# A three-helix minibinder against a DUF3775 protein

The starting design is a 67-residue minibinder that sets three helices against a DUF3775 domain-containing protein from Verrucomicrobiae.

Target sequence, possibly one domain of the protein: MDLPFKILNLEQIAEIGLLTDATRAHYARHSESGFHSADNQNDPGPPEAERKRNEAINDLSLEARQELIALYFFGRRIDRNPRYWNSDLRTALTQLNNPNVLDTDNLHDYLKLALKAFGITY

Starting binder: ESWREYLMSIFSKEELLRILRQNLEEQEAAEASGDPRNGWFSARNESSQRRNIRELRELYRAVLRSQ

Structure prediction before any mutation:
């Protein structure tokens, strides 16, 4: 099976995944409910890693963004059989406007699982 | 293979047009609102938002004109 995506590249996937991991690490250190309270001195807004992650996703063409969303949905499957790829592309197209579709702490893990199913490890 | 050709291999023309029209309407409404709190569509990301709308319009037109 050839690589499933035509526009999205491994550098983009790795960057977004690593920035997600850094974002997760930031919030794990601040895991208590209400840590982002009204204290403006201690609420610096989203961490730089999260801002960079969102920028990297926003800088993707819509075709690449569809591929990333599809890769994520594929990685979440229990049976990551490449025959489901077109189904995940279909679902991803309906989610292009959903800013929360990739908002998961485990994004990098799922992207790696998906790539592994296509024979790609990084 | 173009993005249009690939999508038309997995969607019917009618289905694809419906999804793309919905996406366009949502992004155009977000742009018209100017609300900086729209996440992906905030004023901070205005150039990306305009690019996304342009890409969707181009794709929509290509699908509309195809067989």
């Amino acid at each position: 099976m050839d690589l499933p995506f035509k526009i999205l590249n491994l550098e983009q996937i790795a960057e977004i995944g690593l920035l997600t991991d850094a974002t997760r690490a930031h919030y794990a250190r601040h895991s208590e409910s209400g840590f982002h309270s009204a204290d403006n001195q201690n609420d610096p807004g989203p961490p730089e890693a999260e801002r960079k992650r969102n920028e990297a996703i926003n800088d993707l063409s819509l075709e690449a963004r569809q591929e990333l969303i599809a890769l994520y949905f594929f990685g979440r499957r229990i049976d990551r059989n490449p025959r489901y790829w077109n189904s995940d592309l279909r679902t991803a197209l309906t989610q292009l406007n959903n800013p929360n579709v990739l908002d998961t702490d485990n994004l990098h893990d799922y992207l790696k699982l998906a790539l592994k199913a296509f024979g790609i490890t990084y | 293979e173009s993005w249009r050709e690939y999508l038309m291999s997995i969607f019917s023309k009618e289905e694809l047009l419906r999804i793309l029209r919905q996406n366009l309407e949502e992004q155009e409404a977000a742009e018209a609102s100017g609300d900086p709190r729209n996440g992906w569509f905030s004023a901070r990301n205005e150039s990306s938002q305009r690019r996304n709308i342009r890409e969707l319009r181009e794709l929509y037109r290509a699908v509309l004109r195809s067989q």

Helix 1 lies against target L62, E63, L89 and R90, helix 2 runs past target L93 and N97, and helix 3 reaches the stretch from target N58 to L62. All structures and binding outcomes here are computed predictions, with nothing measured. Mutations are always in the binder, and each round starts from, and is compared with, the best design so far.

## Helix 1 beside target L89 and L93

Round 1 makes L7->F, replacing a leucine that rests on target L93. Computed binding goes down sharply, and the mutation is dropped. No reliable pose emerges, perhaps because the rigid ring is too bulky here.

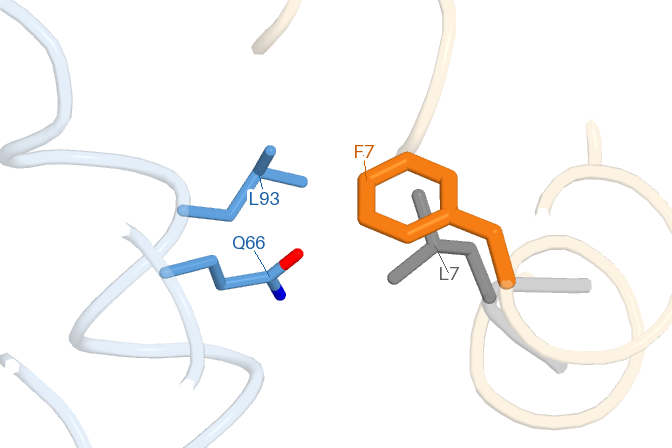
L7->F near target Q66 and L93, with the old side chain gray, the new one orange and target residues blue. Each close-up shows one of several predicted models, with close polar atoms joined by dashes; the text goes by what most predictions agree on, which may be fewer bonds.

In round 2, Y6->V replaces a tyrosine that hydrogen-bonds to target W85 and leans on L89. The variant is predicted to bind far better and is carried forward. Valine touches target K6 instead, and binder E55 settles against target L62. These contacts hardly explain so large a gain; the aromatic ring may have been an awkward fit.

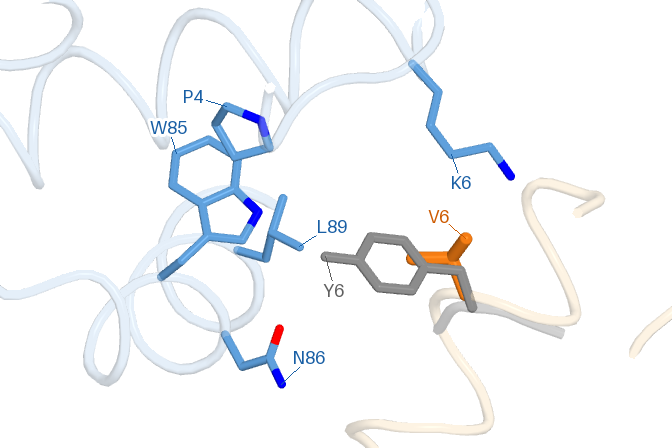
Y6->V with target P4, K6, W85, N86 and L89.

## Helix 3 at target N58 and D59, and the helix 2 face

Round 3 tests S48->N, where serine only grazes target N58. The mutation is predicted to be advantageous and is kept. Asparagine hydrogen-bonds to target D59 and the N58 backbone, while binder R51 gains a bond to the D59 backbone. The longer amide probably reaches partners that serine cannot.

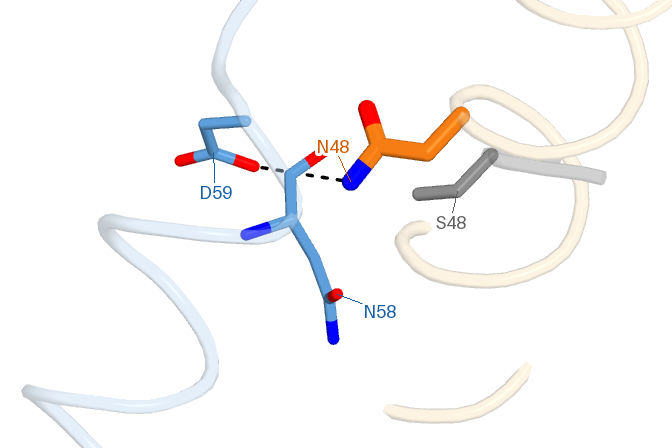
S48->N beside target N58 and D59.

Round 4 combines L16->F/N23->T/R51->M/L56->F. L16 brushes target L93, N23 hydrogen-bonds to L93 and N97, R51 bonds to the target backbone from N58 to L60, and L56 rests on target L62. The variant ranks far lower and is discarded. It has no dependable pose. Methionine cannot supply arginine's hydrogen bonds, but any of the mutations could be responsible.

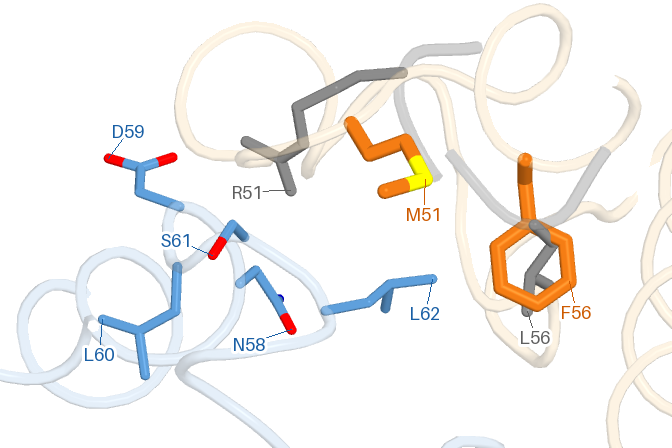
R51->M/L56->F laid onto the earlier design's pose, with target N58 through L62.

Next comes round 5, I10->Q/N23->W/Q27->N/F41->N. I10 sits against target N86, L89 and R90, N23 and Q27 both bond to target N97, and F41 has no consistent partner. The set is predicted to be severely damaging and is dropped. With no convincing placement to inspect, lost hydrophobic packing at 10 and crowding at 23 are only possibilities.

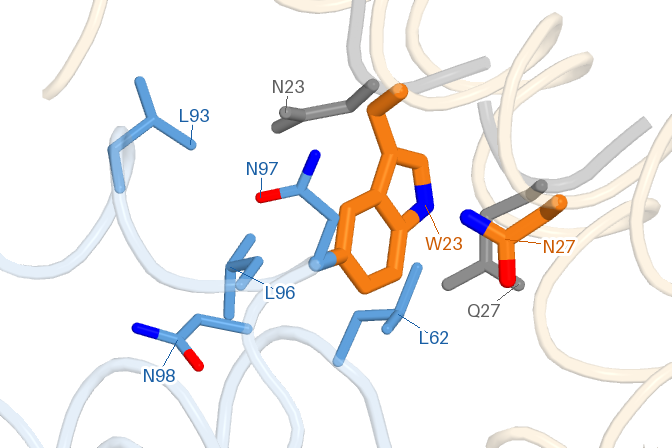
N23->W/Q27->N with target L62, L93, L96, N97 and N98.

Round 6 makes N48->D, altering the amide that bonds to target N58 and D59. Computed binding goes down, so asparagine stays. Aspartate puts a negative charge beside target D59, and binder R51 loses its bonds to the D59 and L60 backbone. Since the side chains are similar in shape, repulsion and the missing hydrogen-bond donor are the likely causes.

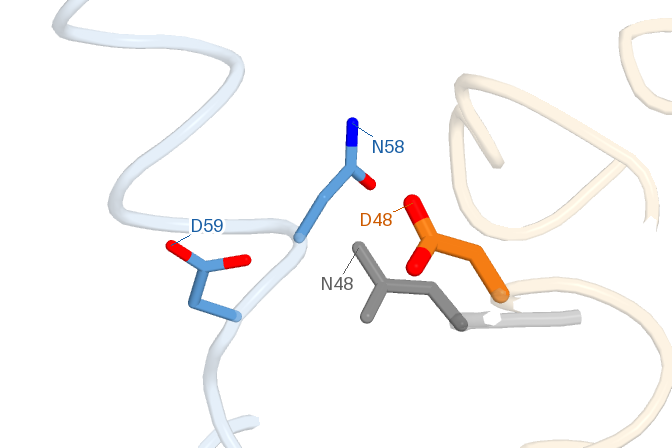
N48->D beside target N58 and D59.

## Helix 1 around target E63

In round 7, W3->F replaces a tryptophan that covers target L62 and E63 and hydrogen-bonds to Q66. The variant is predicted to bind far worse, and tryptophan remains. The binder finds no reliable pose. Phenylalanine is smaller and lacks the indole NH, so both surface and hydrogen bonding may matter.

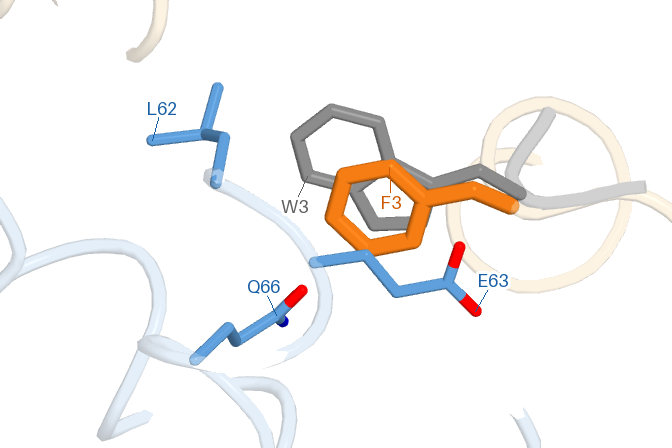
W3->F with target L62, E63 and Q66.

Round 8 brings V6->R/I10->L/N23->L/N45->R. V6 touches target K6, I10 meets N86, L89 and R90, N23 bonds to L93 and N97, and N45 has no regular contact. The variant ranks higher and becomes the best design so far. R6 forms salt bridges with target E63 and E67, bonds to the P4 backbone and lies along K6 and L89. L23 nestles against target L93, L96 and N97, L10 keeps the same neighbours, and R45 stays unengaged. Charge pairing and added hydrophobic packing plausibly help, though their shares cannot be separated.

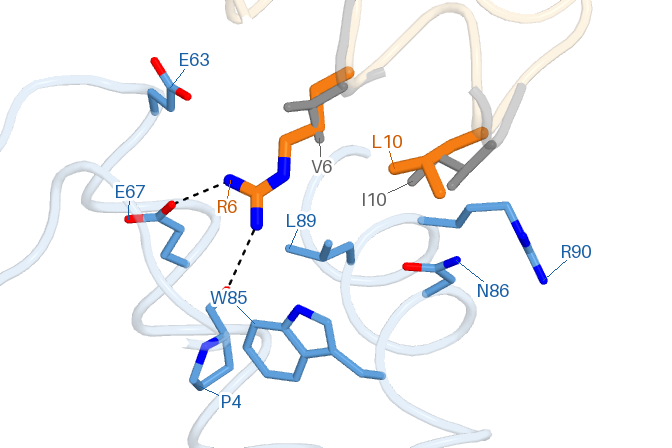
V6->R/I10->L with target P4, E63, E67, W85, N86, L89 and R90.

## Helix 2 along target L93 to N97

Round 9 tries L23->M/Q27->Y/R51->K/E55->N. L23 and Q27 both meet target N97, while R51 and E55 bond to the target backbone at N58 to L60 and at L62, respectively. The variant is predicted to bind worse and is set aside. M23 keeps target L93 and L96 but loses N97, Y27 touches N97 without bonding, and K51 and N55 disengage. Lost hydrogen bonds may explain the decline; lysine keeps the charge but not arginine's spread of donors.

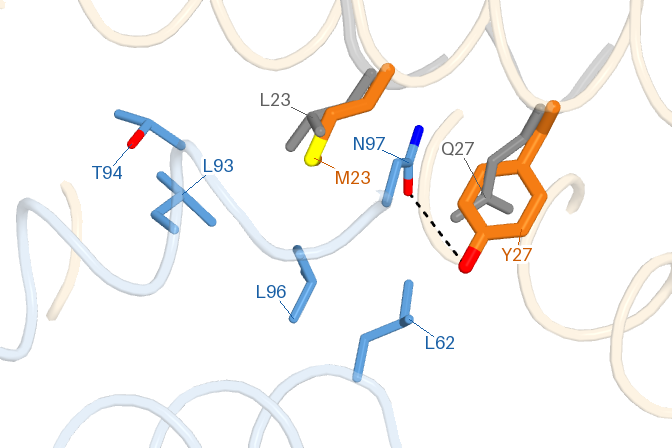
L23->M/Q27->Y with target L62, L93, T94, L96 and N97.

Round 10 is L10->F/I19->R/L23->I/F41->Y. L10 lies on target N86, L89 and R90, I19 on L93, L23 on L93, L96 and N97, and F41 now on target R51. Computed binding drops steeply, and none is kept. F10 retains its neighbours, but R19 only skims the target, I23 loses L96 and Y41 loses its contact. Binder R6 also parts from target E63. Looser hydrophobic packing may contribute.

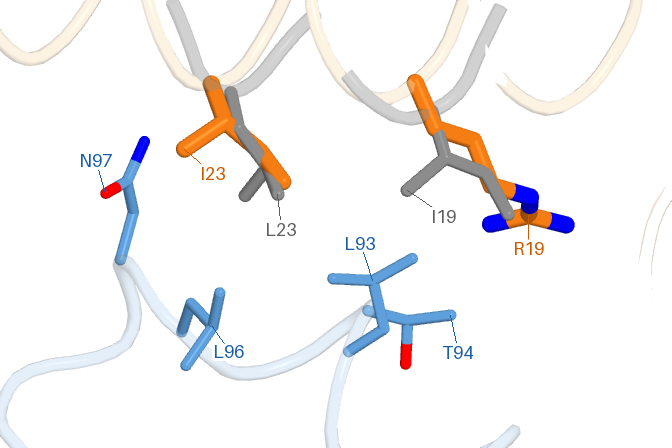
L23->I/I19->R with target L93, T94, L96 and N97.

In round 11, Q27->A trims a glutamine that touches and hydrogen-bonds to target N97. The mutation is predicted to be tolerated, with no real gain, so Q27 stays. Alanine scarcely reaches N97, suggesting that this bond contributes little.

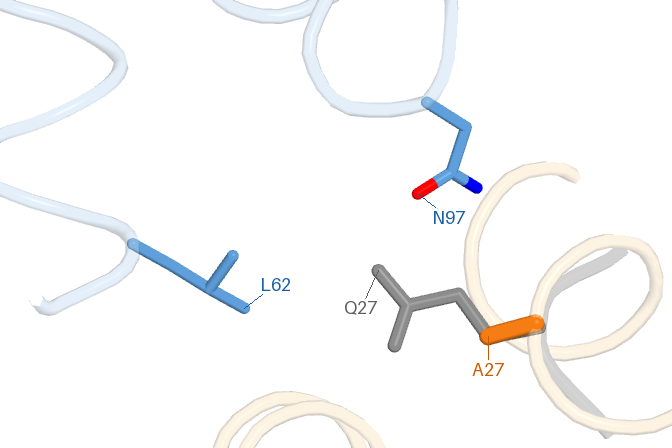
Q27->A with target L62 and N97.

## Around target L62, L93 and N97

Round 12 makes L7->S/S9->E/F41->G/N52->D. L7 touches target L93, S9 has no regular partner, F41 meets target R51, and N52 meets L62. The variant ranks about the same and is not adopted. S7, E9 and G41 make no lasting contact, but D52 keeps target L62 and adds a salt bridge to R65, while binder R45 pairs with target E55. Gains may offset losses; in this setting, neither L7 nor F41 is indispensable.

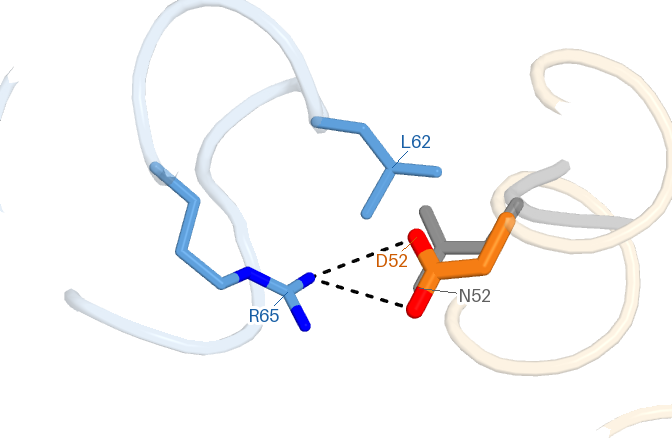
N52->D with target L62 and R65.

Round 13 tests E26->Q, at a glutamate hydrogen-bonded to target N97. Computed binding is essentially unchanged, and E26 is retained. Glutamine makes the same bond, so the charge appears unnecessary.

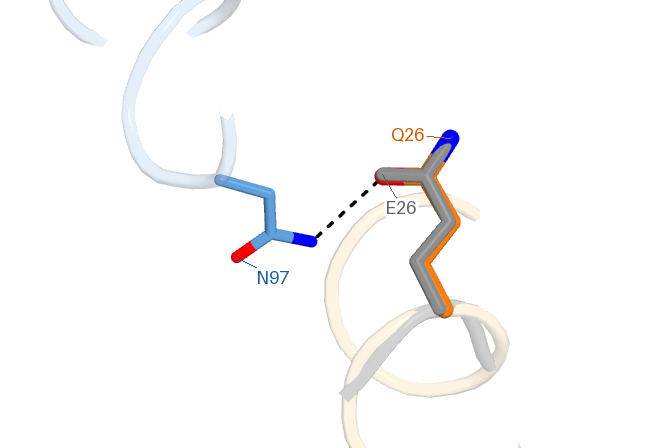
E26->Q beside target N97.

Round 14 joins E1->S/L7->Y/F11->H/E55->D. E1 forms a salt bridge with target K6, L7 touches L93, F11 covers R90 and L93, and E55 bonds to the L62 backbone. Together they are predicted to be strongly damaging and are discarded. S1 and D55 lose their partners, H11 keeps its own, and Y7 trades target L93 for a bond to Q66. Binder L23 also leaves L93. A ring at 7 is again suspect, though not isolated here.

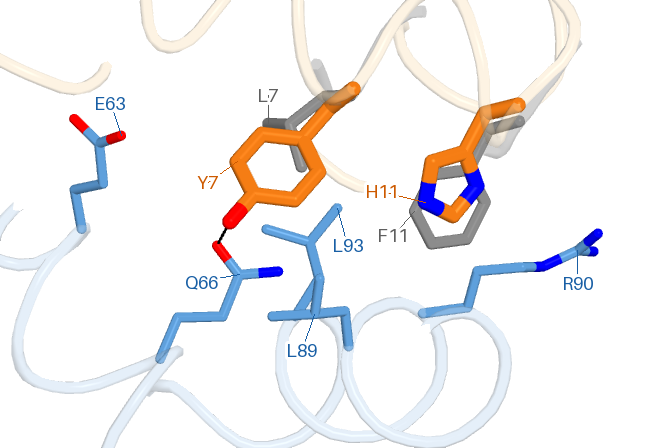
L7->Y/F11->H with target E63, Q66, L89, R90 and L93.

In round 15, E1->T/L23->I/Q27->K/R51->L alters the residues that meet target K6, the L93 to N97 patch, and the N58 to L60 backbone. This variant ranks much lower and is dropped. T1 and K27 are left with glancing contacts, I23 keeps only target N97, and L51 disengages. Since alanine at 27 is tolerated, the other losses seem likelier causes.

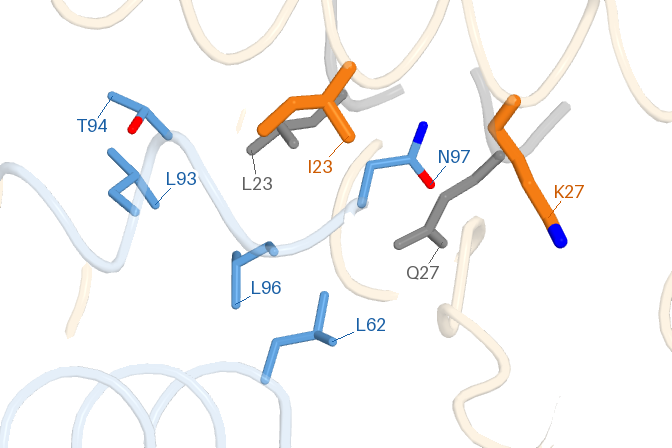
L23->I/Q27->K with target L62, L93, T94, L96 and N97.

## Helix 1 and its neighbours

Round 16 makes L7->D, again at the leucine beside target L93. It is predicted to bind far worse, so leucine stays. No trustworthy pose is found. As serine is tolerated in round 12, a charge beside a hydrophobic surface is a likelier problem than lost packing alone.

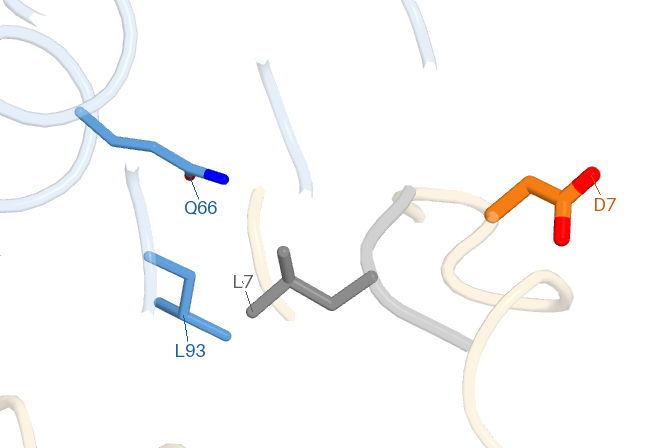
L7->D laid onto the earlier design's pose, with target Q66 and L93.

Round 17 combines R6->A/I19->R/F41->W/L56->F. R6 pairs with target E63 and E67, I19 touches L93, F41 touches target R51, and L56 touches L62. Computed binding goes down, and the set is not kept. A6 merely brushes target K6, and W41 grazes target N54 and E55, while R19 lies on L93 and T94 and F56 spans L62 and L96. The added packing may fail to repay the lost salt bridges.

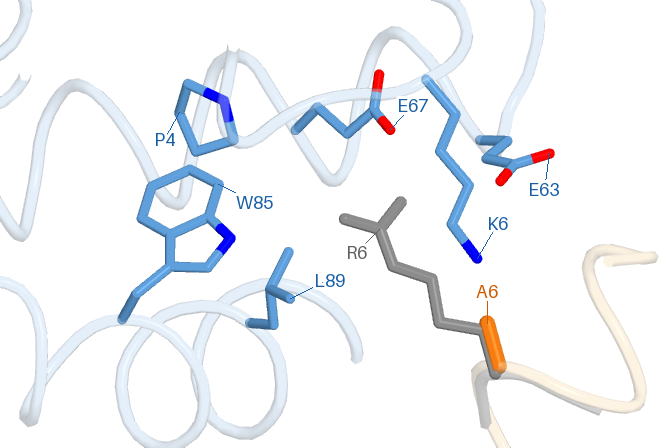
R6->A with target P4, K6, E63, E67, W85 and L89.

Round 18 tries L10->T/E26->Q/Q27->L/E55->S. L10 meets target N86, L89 and R90, E26 and Q27 bond to N97, and E55 bonds to the L62 backbone. The variant ranks lower and is set aside. T10 keeps only target R90, S55 disengages, and Q26 and L27 still touch N97. The salt bridges to target K6 and E67 also vanish. Given the tolerance at 26 and 27, positions 10 and 55 are the likelier culprits.

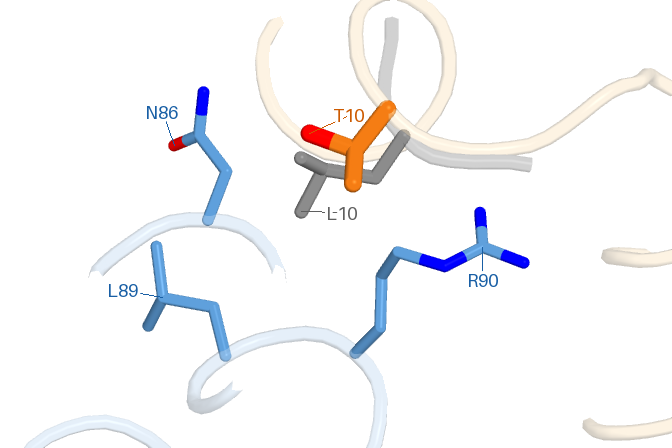
L10->T with target N86, L89 and R90.

Round 19 makes E1->D/L10->Y/E26->R/R51->S, at residues contacting target K6, the surface around L89, N97 and the N58 to L60 backbone, respectively. The combination is predicted to be damaging and is dropped. The binder shifts: Y10 adds a bond to target Q66, but D1 and S51 lose their partners, R26 hardly reaches N97, and R6 leaves target P4, E67 and L89. The new bond apparently cannot offset these losses.

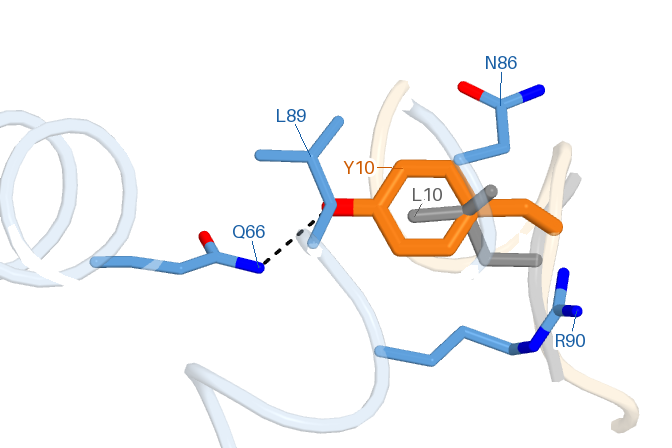
L10->Y with target Q66, N86, L89 and R90.

## The resulting interface

The best design overall comes from round 8 and carries Y6->R/I10->L/N23->L/N45->R/S48->N. It is predicted to bind far better than the start, with a confidently modelled interface.

Final binder: ESWRERLMSLFSKEELLRILRQLLEEQEAAEASGDPRNGWFSARRESNQRRNIRELRELYRAVLRSQ

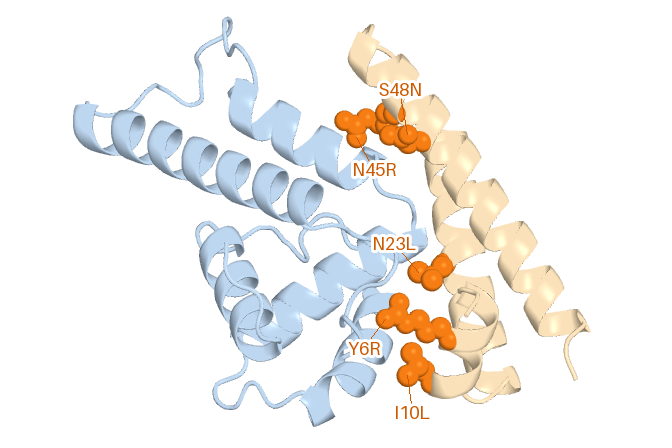
The whole final complex, with the target pale blue, the binder pale orange and side chains that differ from the start as orange spheres.

The predictions favor a hydrophobic core edged with polar partners. Single mutations support tryptophan at binder position 3, against target L62, E63 and Q66, and asparagine at 48, beside target N58 and D59. Combined mutations suggest, less directly, arginine at 6 for target E63 and E67, leucines at 10 and 23 for the surface formed by target L89, L93 and L96, and R51 and E55 for the target backbone from N58 to L62.

Binder positions 26 and 27 appear more forgiving. The predictions argue against an aromatic ring or aspartate at 7, tyrosine at 6, phenylalanine at 3, and a negative charge at 48 facing target D59.